Researcher: The target is translation initiation factor IF-3 from Eubacteriales, or possibly one domain of it. The site is mostly helical, with some loops, and the binder is a 91-residue minibinder.

Target sequence: MVFYYGSGINPLFLCDYIRRCLIAKSKQKHIINEMITVDEVRLIDENGEQLGIVSTDKALDMAYEKDLDLVLLSNDPKNAVAKMMNYGKFIYEQSKREREARKNQQITSLKEVQIKLTTEEHDTNVKAKNALRFLENGDRVRVVIRFRGREMAFQNQGYEVMHDFLDRLGDAAKLDRAPSMEGRHMVMYLSANKEKE

Starting binder sequence: PSEEEKKKEKIQEELRKALEALIKALEKLLEIAEEHEDDDVKGAAVIWGLGEFFRPAKLILSYPELTDEDRVKKLKESLEILEKFIEEIKQ

The predicted pose of the binder on its target:
Amino acid sequence: MVFYYGSGINPLFLCDYIRRCLIAKSKQKHIINEMITVDEVRLIDENGEQLGIVSTDKALDMAYEKDLDLVLLSNDPKNAVAKMMNYGKFIYEQSKREREARKNQQITSLKEVQIKLTTEEHDTNVKAKNALRFLENGDRVRVVIRFRGREMAFQNQGYEVMHDFLDRLGDAAKLDRAPSMEGRHMVMYLSANKEKE
Amino acid sequence: PSEEEKKKEKIQEELRKALEALIKALEKLLEIAEEHEDDDVKGAAVIWGLGEFFRPAKLILSYPELTDEDRVKKLKESLEILEKFIEEIKQ
Repeated sequence: MVFYYGSGINPLFLCDYIRRCLIAKSKQKHIINEMITVDEVRLIDENGEQLGIVSTDKALDMAYEKDLDLVLLSNDPKNAVAKMMNYGKFIYEQSKREREARKNQQITSLKEVQIKLTTEEHDTNVKAKNALRFLENGDRVRVVIRFRGREMAFQNQGYEVMHDFLDRLGDAAKLDRAPSMEGRHMVMYLSANKEKE
Repeated sequence: PSEEEKKKEKIQEELRKALEALIKALEKLLEIAEEHEDDDVKGAAVIWGLGEFFRPAKLILSYPELTDEDRVKKLKESLEILEKFIEEIKQ
């Protein structure tokens, strides 16, 4: 609902109403400004210096004069602490830091793709598409050929199958470890080749 | 009506238009927050925009020594900056 200047409604009320609606939608995490109900706070200025215990009303006036918000950091009635700051900027910068920290903490998973010595064209393409999907997600891919019984005599064919599989992935994959035998399995390790297209 | 009354009415109409445009821009900020409910950074940008543009608008409307002509001018300046901000956070 939009209120106009010159109606029976005060423009300041309209601005306050819009502010309250938008704050309710914004996932605000702190009690700030006029929402602070304690009578006195230990006030910290924008530079981190303590200004002592002042009334909440005086603290609000001081923040207003500096074009800052008054942010309640502790609501303990015996030790309420408030700081003057640009709350919107603080929350924005905090959200960016948290997003960056989540990216850095994302653990690269190791995904396994099994192929056979005699894999059909269709099955190989399905496996290749799965490997590409894992690589796009940032995962490492372990490609495995399992040798059973007398199949161990055909290790040269295994290397050919691994090279063919790697060729199907094209420039999207980087070879971290060349095909090698680990027990009865031939394995190679791949990662995403983001720097080379 | 006198020439001064016509000028007053024109300025009041301009003030009404400027306020309406500002309110619409603030509503666009709300829409961005709703459309990107899962984006913490855009949500925080909306909070920042509310602070950077809402407080000056409140001061402009409440300061008794400003003329209505000055209010219109300052509201239009604030609106231009807010519209640029909105375009940046949509990206």

Modeller: Every structure and effect on binding here is a computed prediction, not a measurement. Each candidate is made from the best binder so far, the working design, and compared with it. All mutations are in the binder.

Researcher: How does binding shift, if at all, with leucine 19 to glutamine and leucine 59 to arginine?

Modeller: Predicted binding shifts far upward, and this becomes the working design. In helix 1, position 19 moves from target Tyr4 to Tyr5. In helix 2, position 59 trades contact with target Tyr64 for a salt bridge to Asp67, which binder Arg55 gives up. The binder also repositions, bringing its Ile23 and Leu26 against target Pro11. Charge pairing and added packing may both help, but neither mutation can be credited alone.

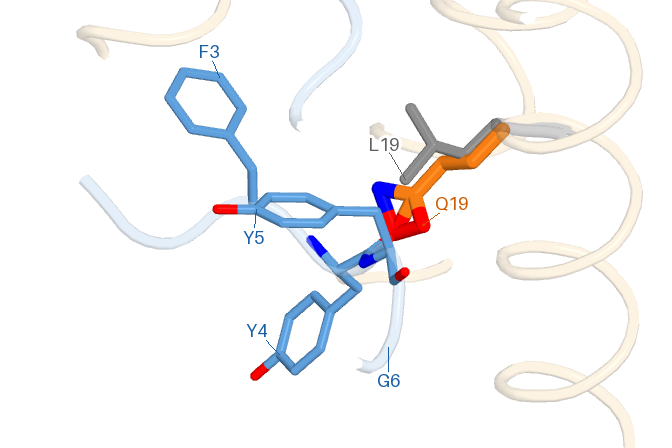
Leucine 19 to glutamine near target Tyr4 and Tyr5, with the old binder laid onto the new pose, the old side chain gray, the new orange and target residues blue. In every panel, a dashed line is a polar contact in that particular model; the text goes by what most predictions agree on, which may be fewer bonds.

Researcher: What consequence does glutamate 88 to phenylalanine have?

Modeller: Modelled binding becomes stronger, and the mutation is kept. Binder Glu88, in helix 3, has no stable partner on the target, whereas Phe88 rests against target Tyr92. The meeting of aromatic rings probably extends the buried surface.

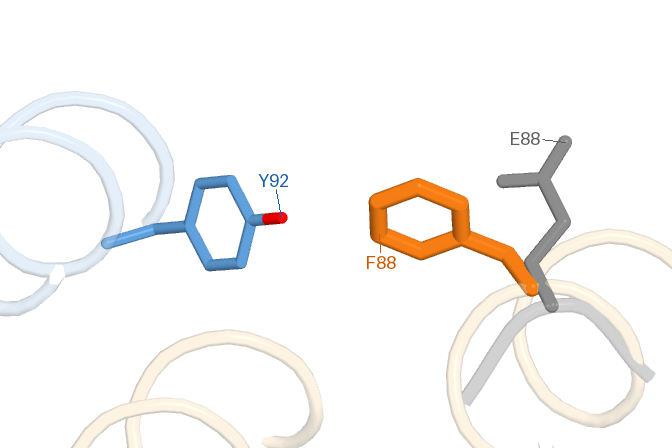
Glutamate 88 to phenylalanine beside target Tyr92.

Researcher: Do tryptophan 48 to glutamine and arginine 55 to isoleucine make the binder stickier?

Modeller: No, it is predicted to be far less sticky, so the working design stays. In helix 2, Trp48 covers target Gly88, Lys89 and Tyr92, while Arg55 pairs with target Asp69 and hydrogen-bonds to the backbone of Asp67. The candidate cannot be placed reliably, so I can only infer that it misses the broad ring, the charge or both.

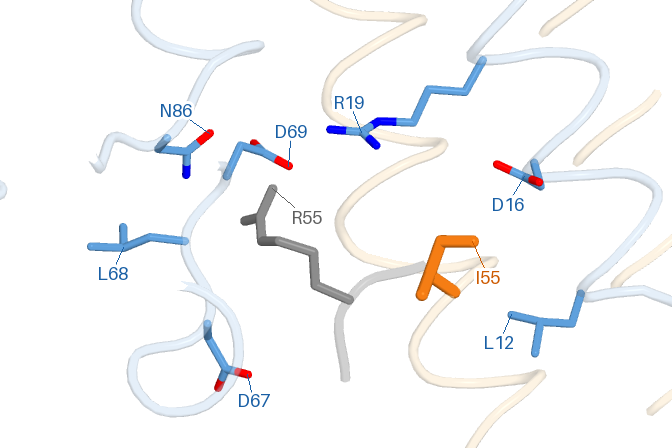
Arginine 55 to isoleucine, laid onto the earlier pose, near target Asp67 and Asp69.

Researcher: Which way, if any, does binding shift with phenylalanine 54 to aspartate?

Modeller: Far downward in the prediction, and the mutation is dropped. Phe54, in helix 2, lies against target Leu12, Cys15 and Asp16. Aspartate gains a salt bridge to target Arg19, but leaves Leu12 and puts negative charge beside Asp16. The new pairing apparently cannot offset the repulsion and lost packing.

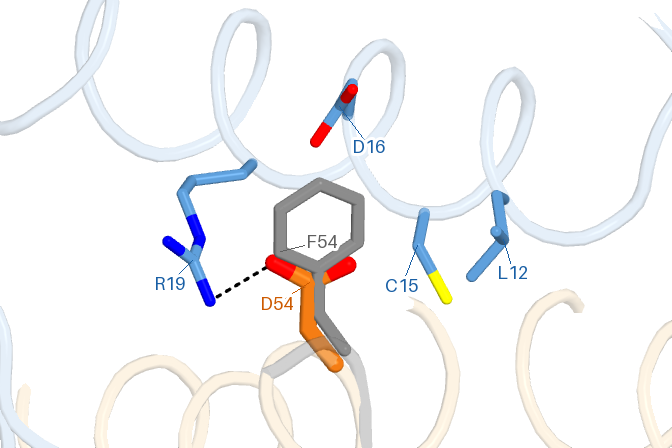
Phenylalanine 54 to aspartate among target Leu12, Cys15, Asp16 and Arg19.

Researcher: What follows from isoleucine 47 to valine with arginine 59 to histidine?

Modeller: Computed binding becomes much weaker, so neither is kept. In helix 2, Val47 still touches target Leu22, Ile23 and Ile91, as isoleucine does. His59, shorter than arginine and mostly neutral, loses the salt bridge to target Asp67. That seems the likelier cause, though it is not isolated.

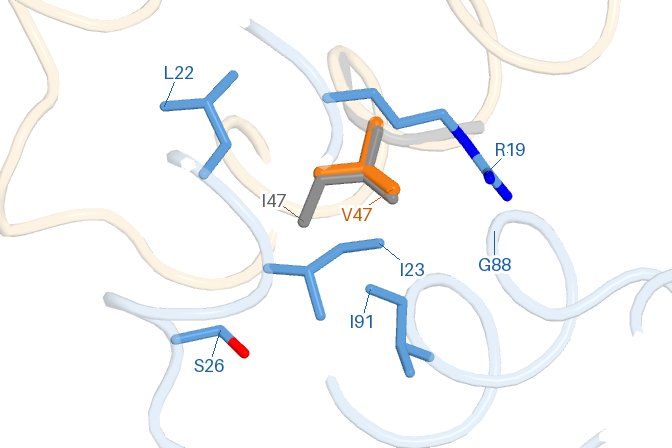
Isoleucine 47 to valine near target Leu22, Ile23 and Ile91.

Researcher: Is the binder stickier with tryptophan 48 to glutamine and lysine 58 to asparagine?

Modeller: No, it is expected to be far less sticky, and the working design stands. These helix 2 mutations remove the ring lying over target Gly88, Lys89 and Tyr92, along with the charge that pairs with target Glu34. Either loss could matter, and no dependable arrangement emerges to show new contacts.

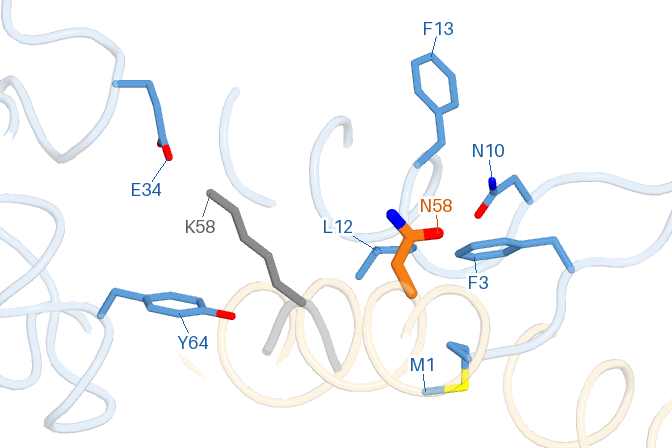
Lysine 58 to asparagine, laid onto the earlier pose, near target Glu34.

Researcher: Can you tell me how binding shifts with valine 41 to serine and arginine 59 to tryptophan?

Modeller: The prediction shifts steeply downward, and both are discarded. Val41, early in helix 2, nestles among target Tyr92, Ser95, Lys96 and Arg99. Serine keeps Tyr92 and hydrogen-bonds to Arg99, but covers less of that patch. Trp59 loses the salt bridge to target Asp67, the binder moves, and its Asp40 no longer pairs with target Arg99. Lost packing and charge pairing may both contribute.

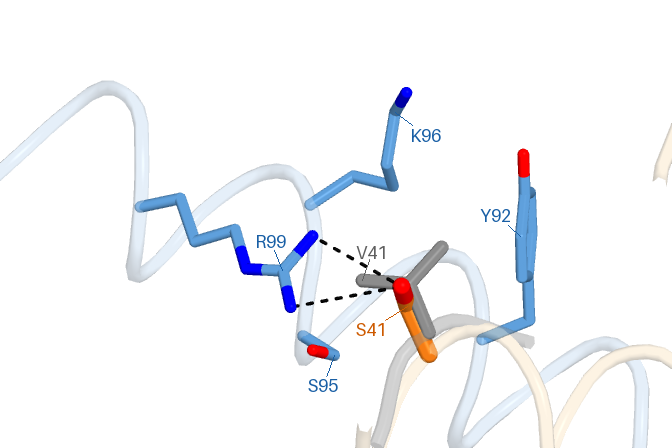
Valine 41 to serine near target Tyr92 and Arg99.

Researcher: What do isoleucine 23 to alanine and valine 41 to threonine do to binding?

Modeller: It becomes weaker in the prediction, so neither is carried forward. In helix 1, Ala23 loses isoleucine's contacts with target Ile9 and Pro11. Thr41 exchanges some of valine's packing for hydrogen bonds to target Ser95 and Arg99, and binder Asp40 again loses its salt bridge. Those hydrogen bonds may gain little, since they replace bonds to water.

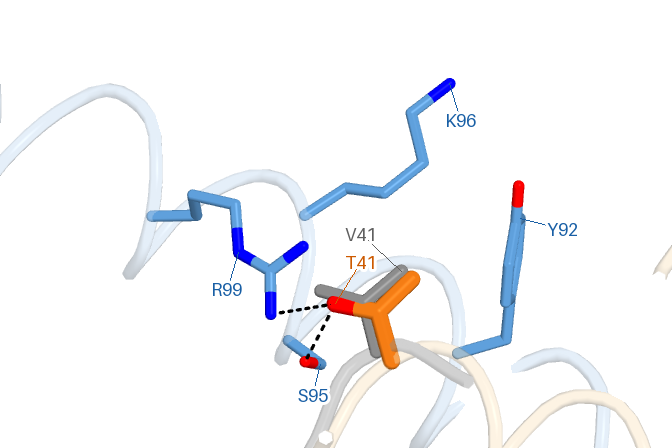
Valine 41 to threonine near target Tyr92, Ser95 and Arg99.

Researcher: Do arginine 16 to lysine and arginine 55 to tyrosine make it stickier?

Modeller: No, far less sticky as modelled, and the working design is unchanged. Arg16, in helix 1, only grazes target Tyr4, whereas Arg55 engages target Asp67, Leu68 and Asp69. Tyrosine cannot form the salt bridge to Asp69, which makes it the likelier cause, but the candidate's placement is too uncertain to check.

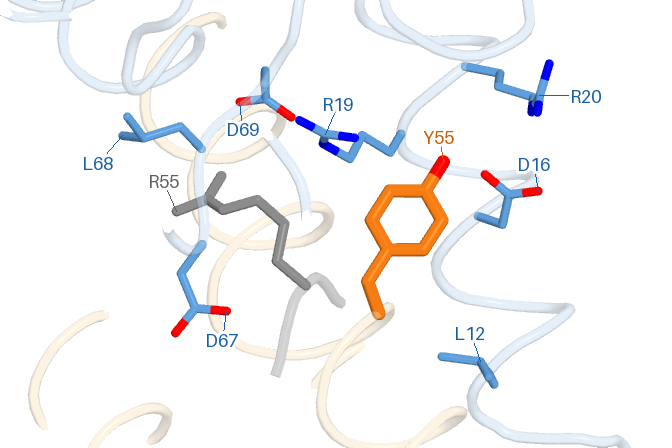
Arginine 55 to tyrosine, laid onto the earlier pose, near target Asp67, Leu68 and Asp69.

Researcher: Does binding shift with leucine 26 to histidine and valine 46 to lysine?

Modeller: Computed binding falls a long way, and both are rejected. Leu26, in helix 1, meets target Pro11, Leu14 and Cys15, and Val46, in helix 2, meets target Leu22. There is no trustworthy model of the new contacts, but burying polar or charged groups against this nonpolar surface is probably costly.

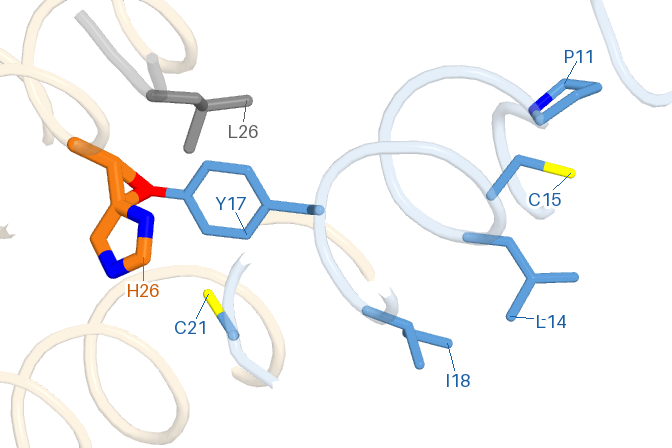
Leucine 26 to histidine near target Pro11, Leu14 and Cys15.

Researcher: What is the consequence of glycine 51 to glutamate with arginine 59 to methionine?

Modeller: Predicted binding becomes much weaker, so the working design stays. Gly51, in helix 2, just brushes target Arg19 and may leave little room for a side chain. Methionine lacks arginine's charge for pairing with target Asp67. With the candidate's position unresolved, crowding and lost charge both remain possible.

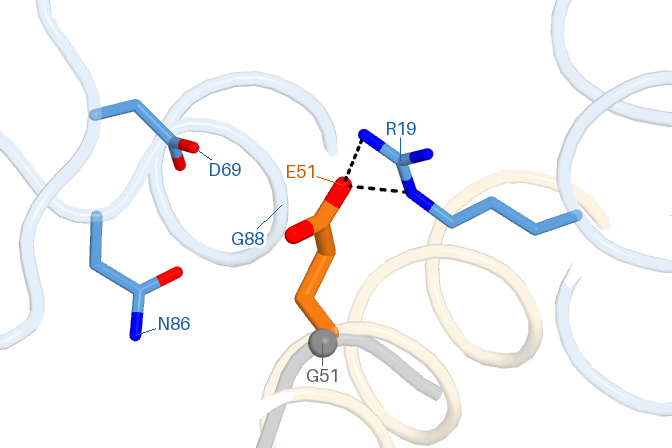
Glycine 51 to glutamate near target Arg19, Asp69 and Asn86.

Researcher: Do arginine 59 to lysine and isoleucine 60 to phenylalanine make the binder stickier?

Modeller: Yes, it is predicted to be stickier, and both enter the working design. Lys59 keeps the salt bridge to target Asp67, adding contact with Tyr64 and a hydrogen bond to the backbone of Glu65. Its helix 2 neighbour, position 60, has no lasting target contact before or after. The contacts point to lysine, although phenylalanine could help indirectly.

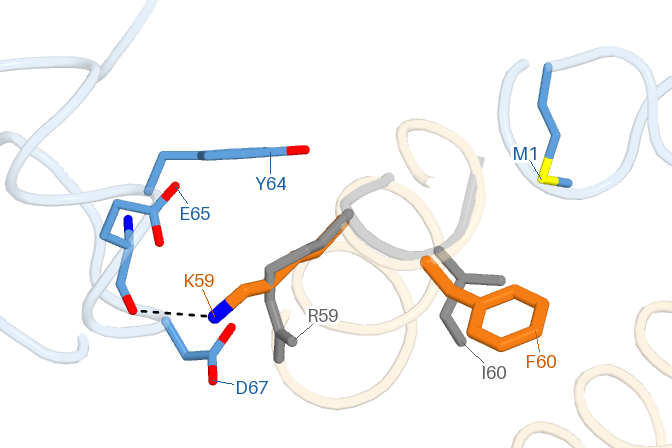
Arginine 59 to lysine and isoleucine 60 to phenylalanine, with target Tyr64, Glu65 and Asp67.

Researcher: How does binding shift with valine 41 to glutamate and tryptophan 48 to leucine?

Modeller: Far downward as computed, and neither is kept. Glu41 forms a salt bridge with target Arg99 but loses valine's contact with Ser95. Leu48 still reaches target Gly88 and Lys89, but no longer Tyr92, which binder Phe88 also leaves. Binder Lys58 and Ser62 lose their bonds to target Glu34 and Tyr64, respectively. The new charge pair seems a poor exchange for these losses.

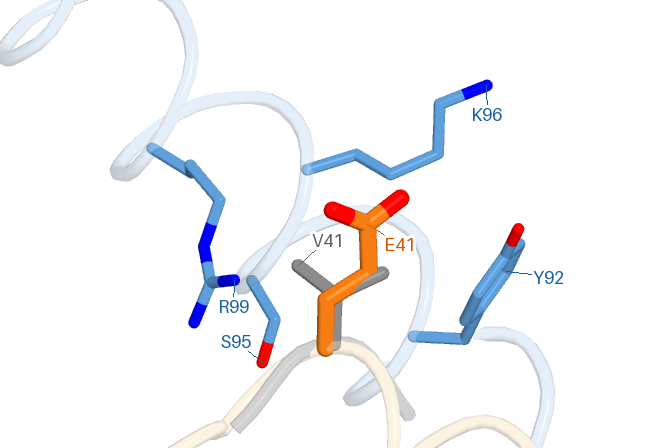
Valine 41 to glutamate near target Tyr92, Lys96 and Arg99.

Researcher: What effect do phenylalanine 54 to alanine and proline 56 to arginine have?

Modeller: Modelled binding becomes weaker, so the working design holds. Ala54 only skims target Leu12, Cys15 and Asp16, which the ring covers. Position 56, also in helix 2, has no consistent target contact either way, and binder Lys59 loses its hydrogen bond to target Glu65. Together with the aspartate candidate, this suggests that position 54 needs nonpolar bulk.

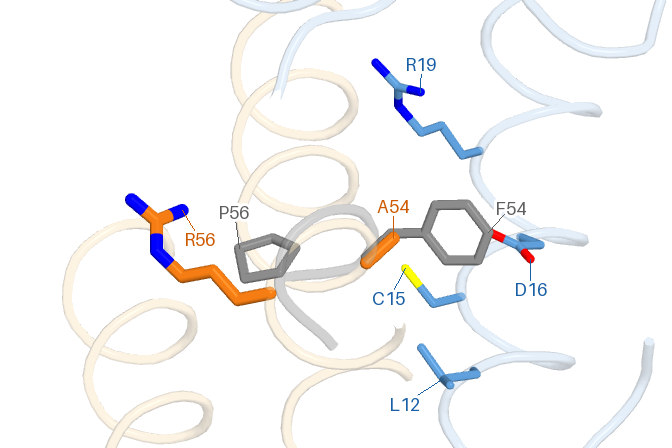
Phenylalanine 54 to alanine and proline 56 to arginine, with target Leu12, Cys15 and Asp16.

Researcher: Is it stickier with leucine 61 to valine and aspartate 68 to tyrosine?

Modeller: No, about equally sticky in the prediction, and the working design stays. Val61, in helix 2, keeps leucine's contact with target Phe3 and adds Leu12. In helix 3, Tyr68 lightly touches target Tyr5, where aspartate has no regular partner. These additions may bury too little surface to matter.

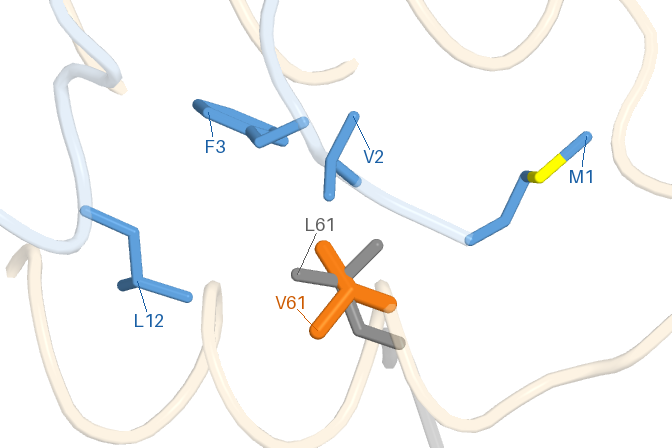
Leucine 61 to valine near target Phe3 and Leu12.

Researcher: How does binding shift, if at all, with glutamine 12 to phenylalanine and phenylalanine 53 to tryptophan?

Modeller: Predicted binding shifts downward, and both are dropped. Position 12, in helix 1, makes no persistent target contact in either form. In helix 2, Trp53 retains phenylalanine's contacts with target Leu12 and Cys15 and adds Pro11. The contacts do not explain the decline.

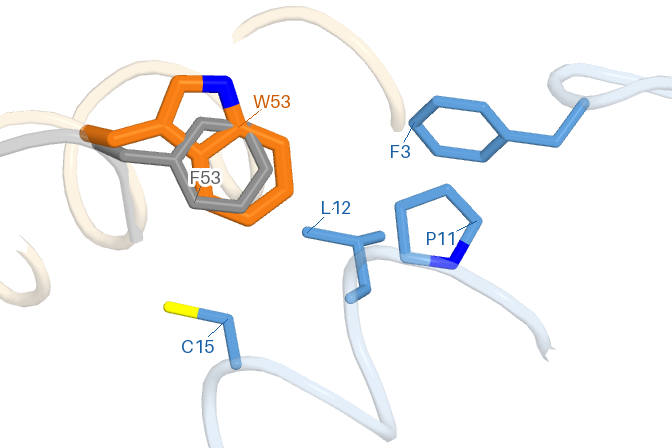
Phenylalanine 53 to tryptophan near target Pro11, Leu12 and Cys15.

Researcher: Which design ranks highest overall?

Modeller: The one that differs from the start by Gln19, Lys59, Phe60 and Phe88. Its predicted binding is far better than the starting binder's, and its interface is modelled with confidence.

Its sequence is: PSEEEKKKEKIQEELRKAQEALIKALEKLLEIAEEHEDDDVKGAAVIWGLGEFFRPAKKFLSYPELTDEDRVKKLKESLEILEKFIEFIKQ

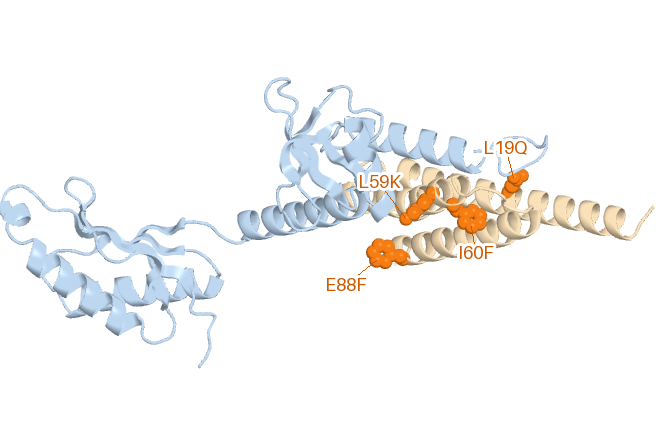
The whole final complex, with the target pale blue, the binder pale orange and side chains that differ from the start as orange spheres.

Researcher: So what does this target want from a binder?

Modeller: The predictions favor a nonpolar face built mainly on helix 2. Binder Val41 and the broad ring of Trp48 gather around target Tyr92, helped by an aromatic residue at position 88. Binder Phe54 supplies bulk over target Leu12 and Cys15, while binder Ile23, Leu26 and Ile47 cover nonpolar surface from target Ile9 to Ile23.

They also favor positive side chains facing the target's acids: binder Arg55 for target Asp69, Lys58 for Glu34, and lysine or arginine at 59 for Asp67, with lysine in the top design. Only positions 54 and 88 are changed alone, so the other preferences are inferred from paired mutations.

The changes they disfavor include shrinking the rings at binder positions 48 and 54, making 26, 41 or 46 polar, placing an acid beside target Asp16, and removing those positive charges. Binder Gly51 may be best left small. In these candidates, a new hydrogen bond or salt bridge does not appear to repay the loss of nonpolar packing.